# A nanobody against a Chitinophaga LytTr domain

The starting design was a nanobody that lay with its long CDR3 loop against two strands of its target, a LytTr DNA-binding domain-containing protein from Chitinophaga.

Target sequence: MPTKGGIRKMINSNQIIYIKVHLTNSIIKFSDGHSLVMQLSLKQFEARLPPELFCRTHRNYIVCLDHVISVAESHIAVTAEKEGIPLSENYKKNFYSHFIVI

Starting nanobody: EVQLVESGGGVVQPGRSLRLSCAASGFSVSSGFVHWVRQAPGKGLEWIGYIGIGGSTAYNPSLKSLVTISRDDSTNTLYLQMNSLRAEDTAIYYCAKKERGRGVLYGGFVFGYWGKGTLVTVSS

Computed backbone of the complex, before any changes:
């Protein structure tokens, strides 16, 4: 499992695209295509991750803001991933607060 | 200072090919993800594709067979090759990059750095 220092290194090199719930664990998805399973909840991830770079978008998803390409009504497109990341209504206000909307 | 400058646009006949260039400065094109986006007259922004770390590419599925994105790291320049051009490909073509940290959301896209665009007109 990555240590606190290991997570910081992954953040600094912009490797993490998103984190999702899978069964009783979480999966970190990386820009090179690999994944890491961790026994941390998304709430615990939110407490450890810099909030200016990572944002909860759904009860089951945290996205790295640096990997967002575009935002649709209910989905977020990210780099290196075919599937859209869900953006549910309860998370929209906080998600959009990270942007200057023009 | 990050800058992106597109060039290579112009008037072309349908069925022809065209290669656009995006000269980048203030960052290395090999260090992240740079995107091509277009806007047809009276339409919204349409994402074309990107080239990213390790030379990886991805494309809008509706355009995948018509376009190729490449780059030259030694000149810090990206290219968009477009083939079999049609009238509906008439647009202003931009290269764009995500600003790290707080971004700008424009036309549904989060890119904070945009070029001025280069106009491609496909007309007989």
């Amino acid at each position: 499992m990555p240590t606190k220092g290991g997570i910081r290194k992954m953040i600094n090199s912009n490797q993490i695209i998103y984190i999702k719930v899978h069964l009783t664990n979480s999966i970190i998805k990386f820009s090179d295509g690999h994944s890491l399973v961790m026994q941390l909840s998304l709430k615990q991830f939110e407490a450890r991750l810099p909030p200016e770079l990572f944002c909860r978008t759904h009860r089951n998803y945290i996205v790295c803001l640096d990997h967002v390409i575009s935002v649709a009504e209910s989905h977020i497109a990210v780099t290196a991933e075919k599937e859209g990341i869900p953006l549910s209504e309860n998370y929209k206000k906080n998600f959009y607060s990270h942007f200057i909307v023009i | 200072e990050v800058q992106l400058v597109e060039s290579g646009g112009g008037v072309v006949q349908p069925g022809r090919s065209l290669r656009l260039s995006c000269a980048a400065s203030g960052f290395s094109v090999s260090s992240g993800f740079v995107h091509w986006v277009r806007q047809a007259p009276g339409k919204g922004l349409e994402w074309i594709g990107y080239i990213g770390i390790g030379g990886s590419t991805a494309y809008n599925p509706s355009l995948k067979s018509l376009v190729t994105i490449s780059r030259d790291d030694s000149t810090n320049t990206l290219y968009l090759q477009m083939n079999s051009l049609r009238a509906e490909d008439t647009a202003i073509y931009y290269c764009a990059k995500k600003e790290r940290g707080r971004g700008v959301l424009y036309g549904g896209f989060v890119f904070g750095y945009w070029g001025k665009g280069t106009l491609v007109t496909v007309s007989s």

All structures and binding outcomes here were predicted by computer, and none was measured. Residues are numbered sequentially along each chain, without an antibody numbering scheme.

In CDR3, Gly103 and Leu105 made backbone hydrogen bonds to the target strand running from Ile100 to Ile102, while Gly108 and Val110 paired with the strand from Ile69 to Val71. The binder's His35, Trp47, Tyr50, Phe109, Val110 and Phe111 gathered around target Ile69. Nearby, binder Lys98 formed a salt bridge with target Asp66.

## Around target Ile69, Thr79 and Ile100

Round 1 combined Y50F in CDR2 with R100Q in CDR3 and scored below the starting design. Binder Tyr50 had rested on target Ile69 and Thr79 and hydrogen-bonded to the Ala80 backbone, while binder Arg100 only grazed target Asp66. The variant, short of a hydroxyl and a positive charge, could not be placed reliably, and either loss may have mattered.

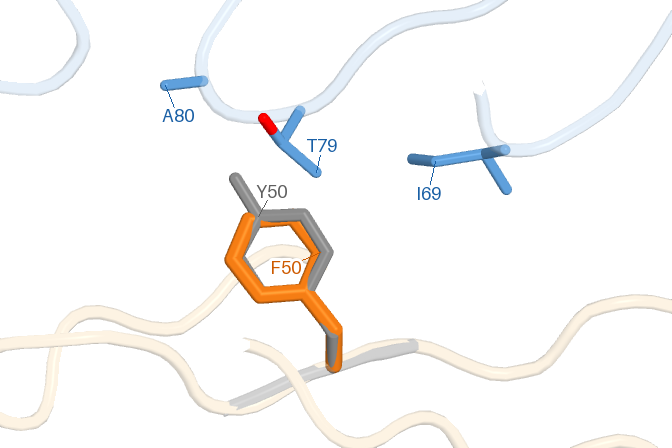
Y50F overlaid on the earlier pose, with the old side chain gray, the new one orange, and target Ile69, Thr79 and Ala80 blue. Throughout, dashed lines are the polar contacts of just the one model drawn; a bond that most other predictions lack is treated as absent in the text.

In round 2, F33Y in CDR1 and G103E in CDR3 were together predicted to weaken binding. Phe33 had leaned on target Thr79, and no dependable pose emerged after the swaps. A carboxylate near target Asp66 may have been unwelcome, but the two effects were not separated.

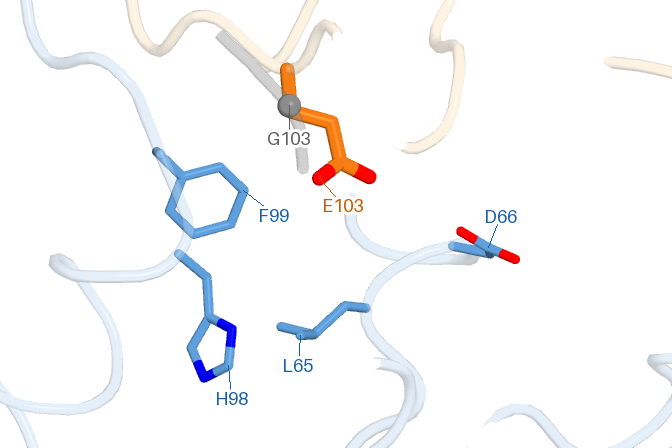
G103E beside target Leu65, Asp66, His98 and Phe99.

With F111M in round 3, computed binding went down. A flexible chain replaced the CDR3 ring that had touched target Ile69, and the binding mode became uncertain. The ring's broad, rigid face probably made the better cover for isoleucine.

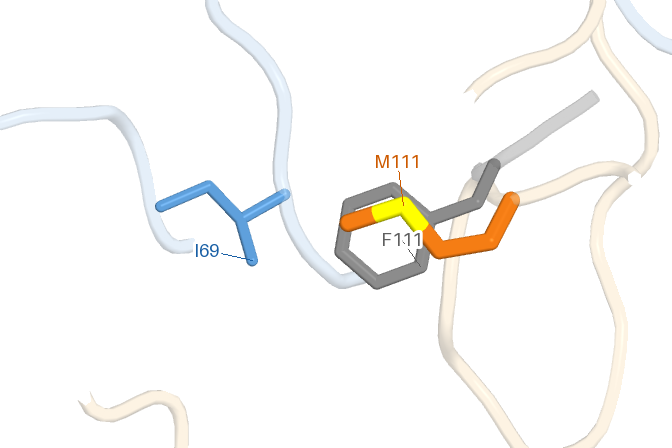
F111M next to target Ile69.

Round 4 paired G103I with Y106E, both in CDR3, and came out behind in the prediction. One swap put a branched side chain where the backbone bonded to target Ile100, and the other put a charge where a ring had lain on target Ile102. Either could have disturbed the strand pairing, but there was no trustworthy structure to show it.

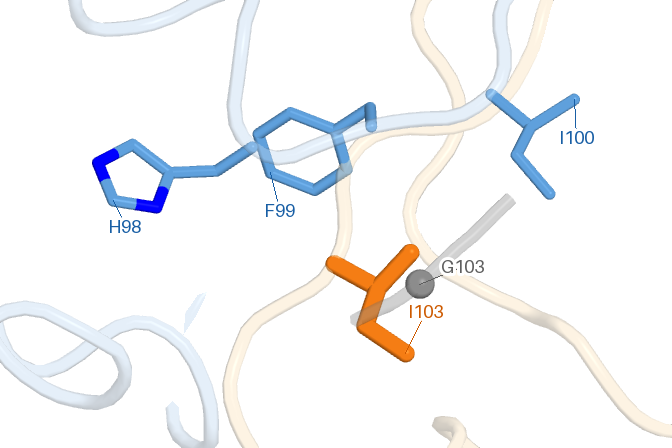
G103I overlaid on the earlier pose, with target His98, Phe99 and Ile100.

The modelled interface deteriorated with H35V in round 5. His35 of CDR1 had touched target Ile69, and the variant found no well-defined position. Valine is more hydrophobic, but it may have been too short or too differently shaped to fill the ring's place.

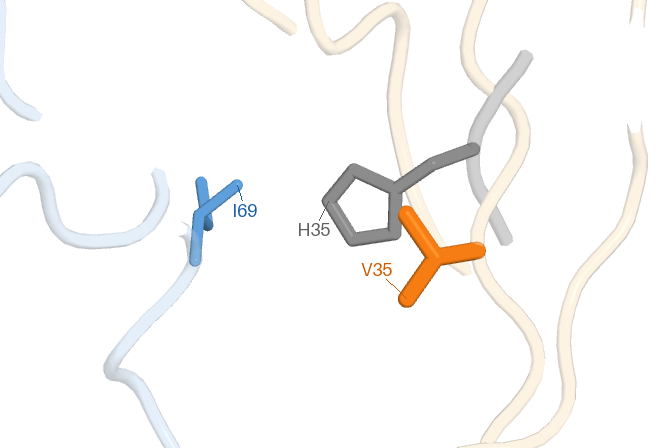
H35V next to target Ile69.

Round 6, F33E, scored about level with the starting design, which was kept. Glu33 gave up the contact with target Thr79 and found no lasting partner. Binder Lys98 traded its salt bridge for hydrogen bonds to the backbone of target Asp66 and Val68, and binder Arg102 met target Phe99. The ring at 33 apparently contributed little, or these adjustments made up for it.

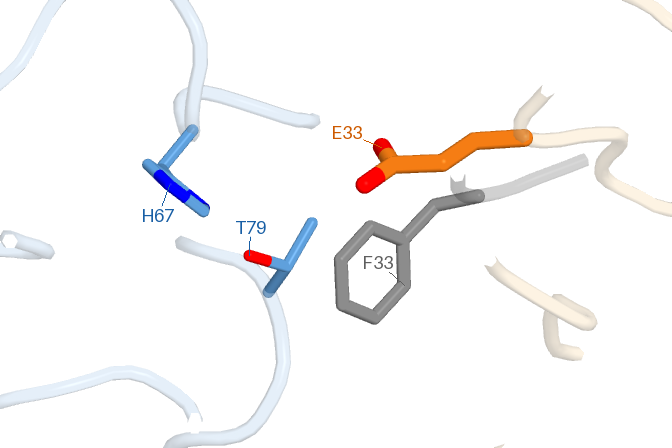
F33E with target His67 and Thr79.

## CDR2 and the hydrophobic surface around target Phe99

V110M, in round 7, was predicted to weaken binding. Val110 had nestled against target Val68, Ile69 and Phe99 while its backbone bonded to Ile69. With methionine the complex was poorly defined, perhaps because a longer chain could not fit so close to the paired backbones.

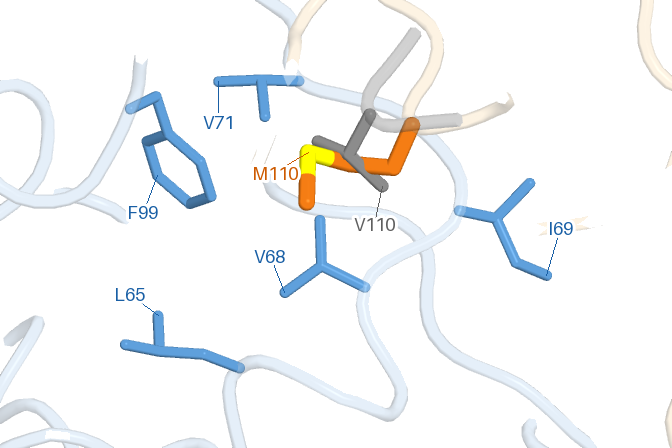
V110M among target Leu65, Val68, Ile69, Val71 and Phe99.

Round 8 tried Y50V, which also scored below the starting design. Valine had neither the ring that spanned target Ile69 and Thr79 nor a hydroxyl to offer Ala80. Lost reach was a plausible cause, although no credible pose was available to confirm it.

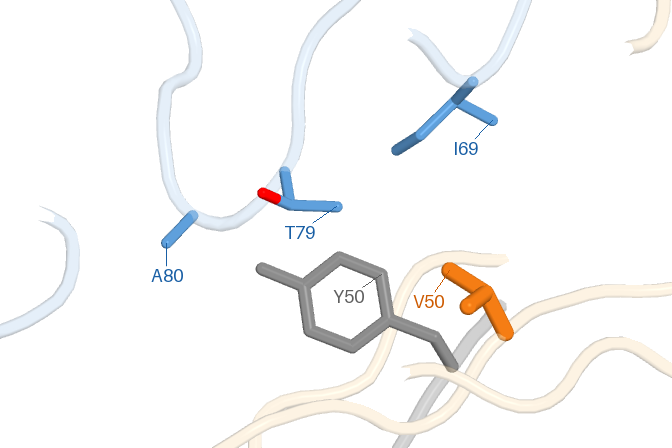
Y50V with target Ile69, Thr79 and Ala80.

Round 9 tried G103F, which came out ahead and became the best design so far. Phe103 kept the backbone bond to target Ile100 and laid its ring against Leu65, Asp66 and Phe99, a largely hydrophobic surface that glycine could not cover. Binder Lys98 again exchanged its salt bridge for bonds to the target backbone. That exchange had brought no net gain in round 6, so the new ring was the likelier source of the benefit.

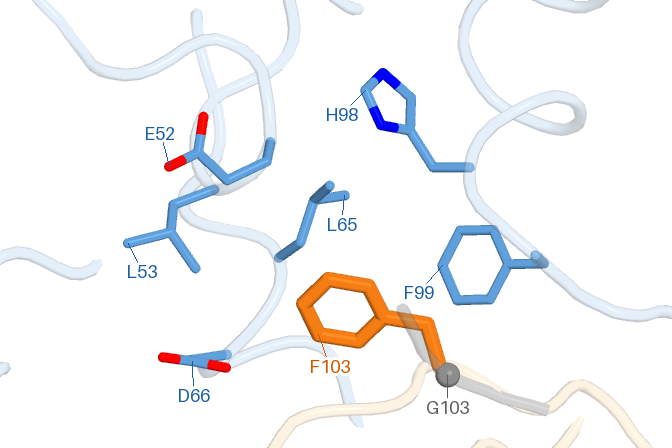
G103F with target Leu53, Leu65, Asp66 and Phe99.

In round 10, Y50M was added to the Phe103 design, and computed binding went down. Methionine is longer than valine, but it too lacked tyrosine's flat face for target Ile69 and Thr79 and its hydroxyl for Ala80. The nanobody's placement was again unsure, suggesting that hydrophobicity alone was insufficient here.

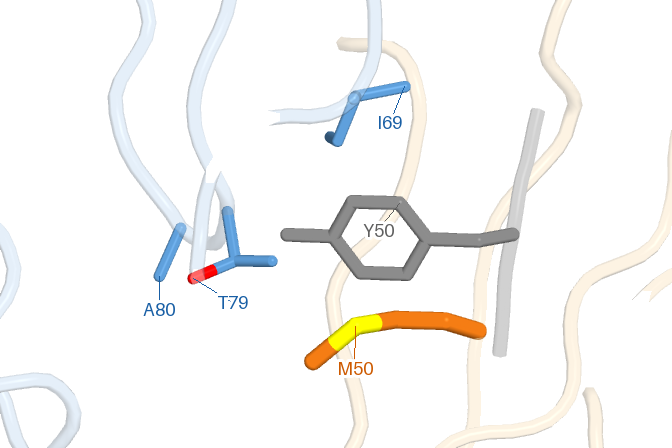
Y50M with target Ile69, Thr79 and Ala80.

With V110T in round 11, the modelled interface improved greatly, and the swap was carried forward alongside Phe103. Threonine, nearly the same shape as valine, preserved the packing against target Val68, Ile69 and Phe99 and the backbone pairing. Its hydroxyl added hydrogen bonds to the backbone of Val68 and Ile69, although binder Lys98 lost its bond to target Asp66. The gain probably came from satisfying polar groups at the strand edge without adding bulk.

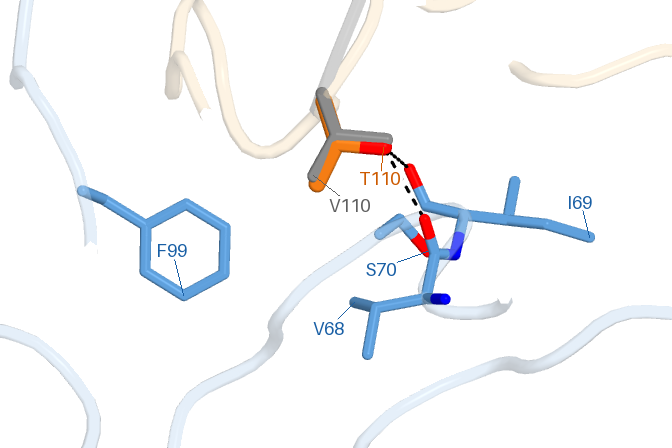
V110T with target Val68, Ile69, Ser70 and Phe99.

Round 12, T110I, scored far below the best design so far. Isoleucine kept the branching but removed the hydroxyl that had bonded to the target backbone, and no convincing pose remained. Taken with methionine, it suggested a tight site that accepted valine's size and rewarded a hydroxyl within that outline.

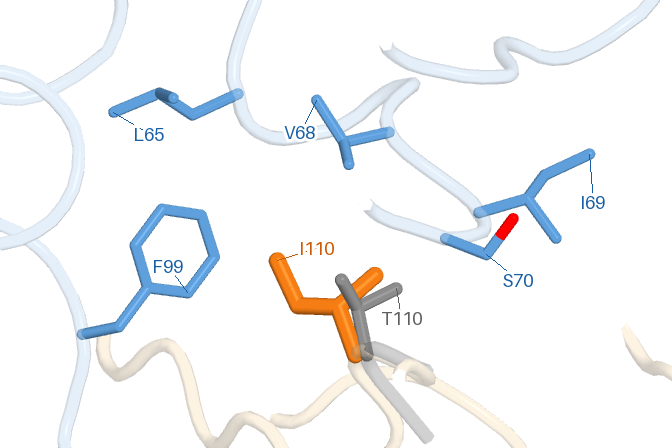
T110I among target Leu65, Val68, Ile69, Ser70 and Phe99.

## The rim near target Asp66 and the CDR3 strand pairing

Round 13 combined F33R with F109S and was predicted to strengthen binding, so both swaps joined the best design so far. Where Phe33 had touched target Thr79, Arg33 formed a salt bridge with Asp66 and hydrogen bonds to His67 and the Asn14 backbone. Ser109 in CDR3 only brushed target Ile69 and Ser70, which the ring had covered. Binder framework residues Trp47 and Pro61 gained contact with target Ala80, binder Lys98 regained its bond to the Asp66 backbone, and binder Leu105 left target Val101. Neither swap could be credited alone.

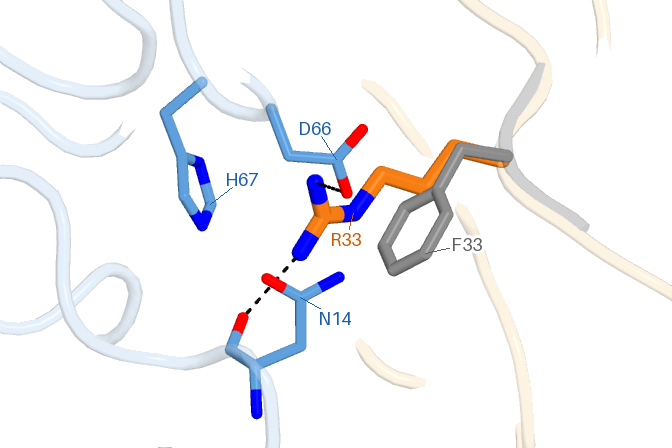
F33R with target Asn14, Asp66 and His67, the old binder overlaid on the new pose.

In round 14, the CDR3 swaps R102Q and V104L came out far behind. Arg102 had rested on target Ile100, and Val104 on Ile100 and Ile102. Now Gln102 bonded to target Asp66 and the Ile100 backbone, while Leu104 took up Leu105's role against target Val71, Tyr96 and Phe99. The loop appeared to have slipped by one residue. Binder Phe103 moved from target Leu53 and Leu65 onto Ile100 and Ile102, and Arg33 lost its salt bridge, so the new contacts probably came at the expense of better ones.

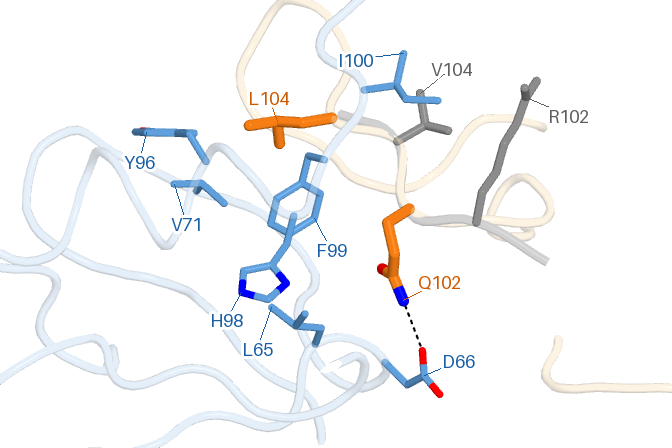
V104L and R102Q with target Asp66, Val71, Tyr96, Phe99 and Ile100.

Computed binding went down sharply with Y50S and F103M in round 15. Tyr50 by then lay against target His67 and Thr79, whereas serine held no stable contact. Met103 kept most of the ring's partners but missed target Leu53. Binder Leu105 regained target Val101, but Arg33 lost its links to target Asn14 and Asp66. Removing either aromatic ring could have caused the drop.

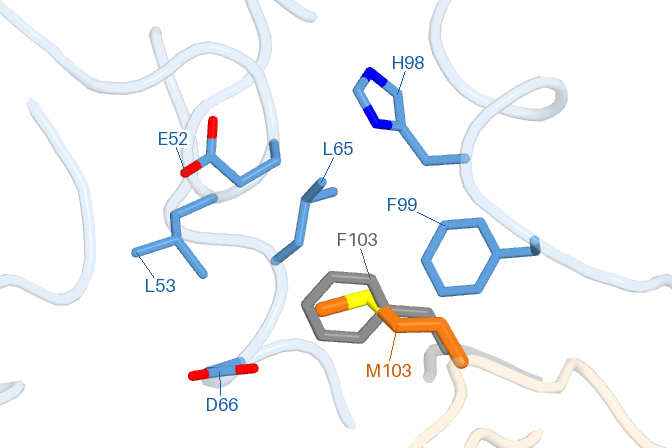
F103M with target Leu53, Leu65, Asp66 and Phe99.

Round 16, R33P, left predicted binding about unchanged, and arginine was retained. Proline lost the bonds to target Asn14, Asp66 and His67 and made no persistent replacement, so the contacts did not explain the tie. It hinted that round 13 owed more to Ser109, or to the removal of Phe33, than to arginine's polar network.

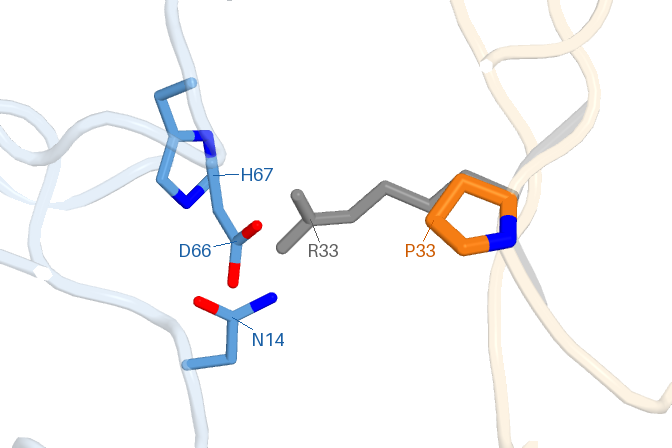
R33P with target Asn14, Asp66 and His67.

## The interface as a whole

The best design overall carried F33R, G103F, F109S and V110T. It scored far above the start, and its interface was modelled with confidence.

Final nanobody: EVQLVESGGGVVQPGRSLRLSCAASGFSVSSGRVHWVRQAPGKGLEWIGYIGIGGSTAYNPSLKSLVTISRDDSTNTLYLQMNSLRAEDTAIYYCAKKERGRFVLYGGSTFGYWGKGTLVTVSS

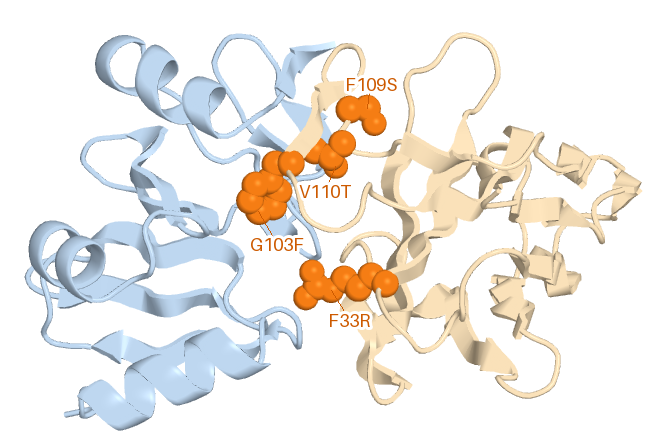
The final complex, with the target pale blue, the binder pale orange and the side chains that differ from the start as orange spheres.

The predictions favored a CDR3 whose backbone paired with both target strands, at Ile69 and Val71 and at Ile100 and Ile102, with binder Leu105 seated against target Val71, Tyr96 and Phe99. The clearest side-chain preferences were phenylalanine at binder position 103, covering the surface around target Leu65 and Phe99, and a compact threonine at 110, bonding to the target backbone. They also favored keeping the binder's rings at His35 and Phe111, near target Ile69, and at Tyr50, on target Thr79. Binder position 33 accepted very different residues, and 109 did not need a ring, at least once Phe33 had been replaced.

The changes to avoid, on these predictions, were larger hydrophobic side chains at 110, non-aromatic replacements at 35, 50 or 111, and swaps that shifted CDR3 out of register with the target strand.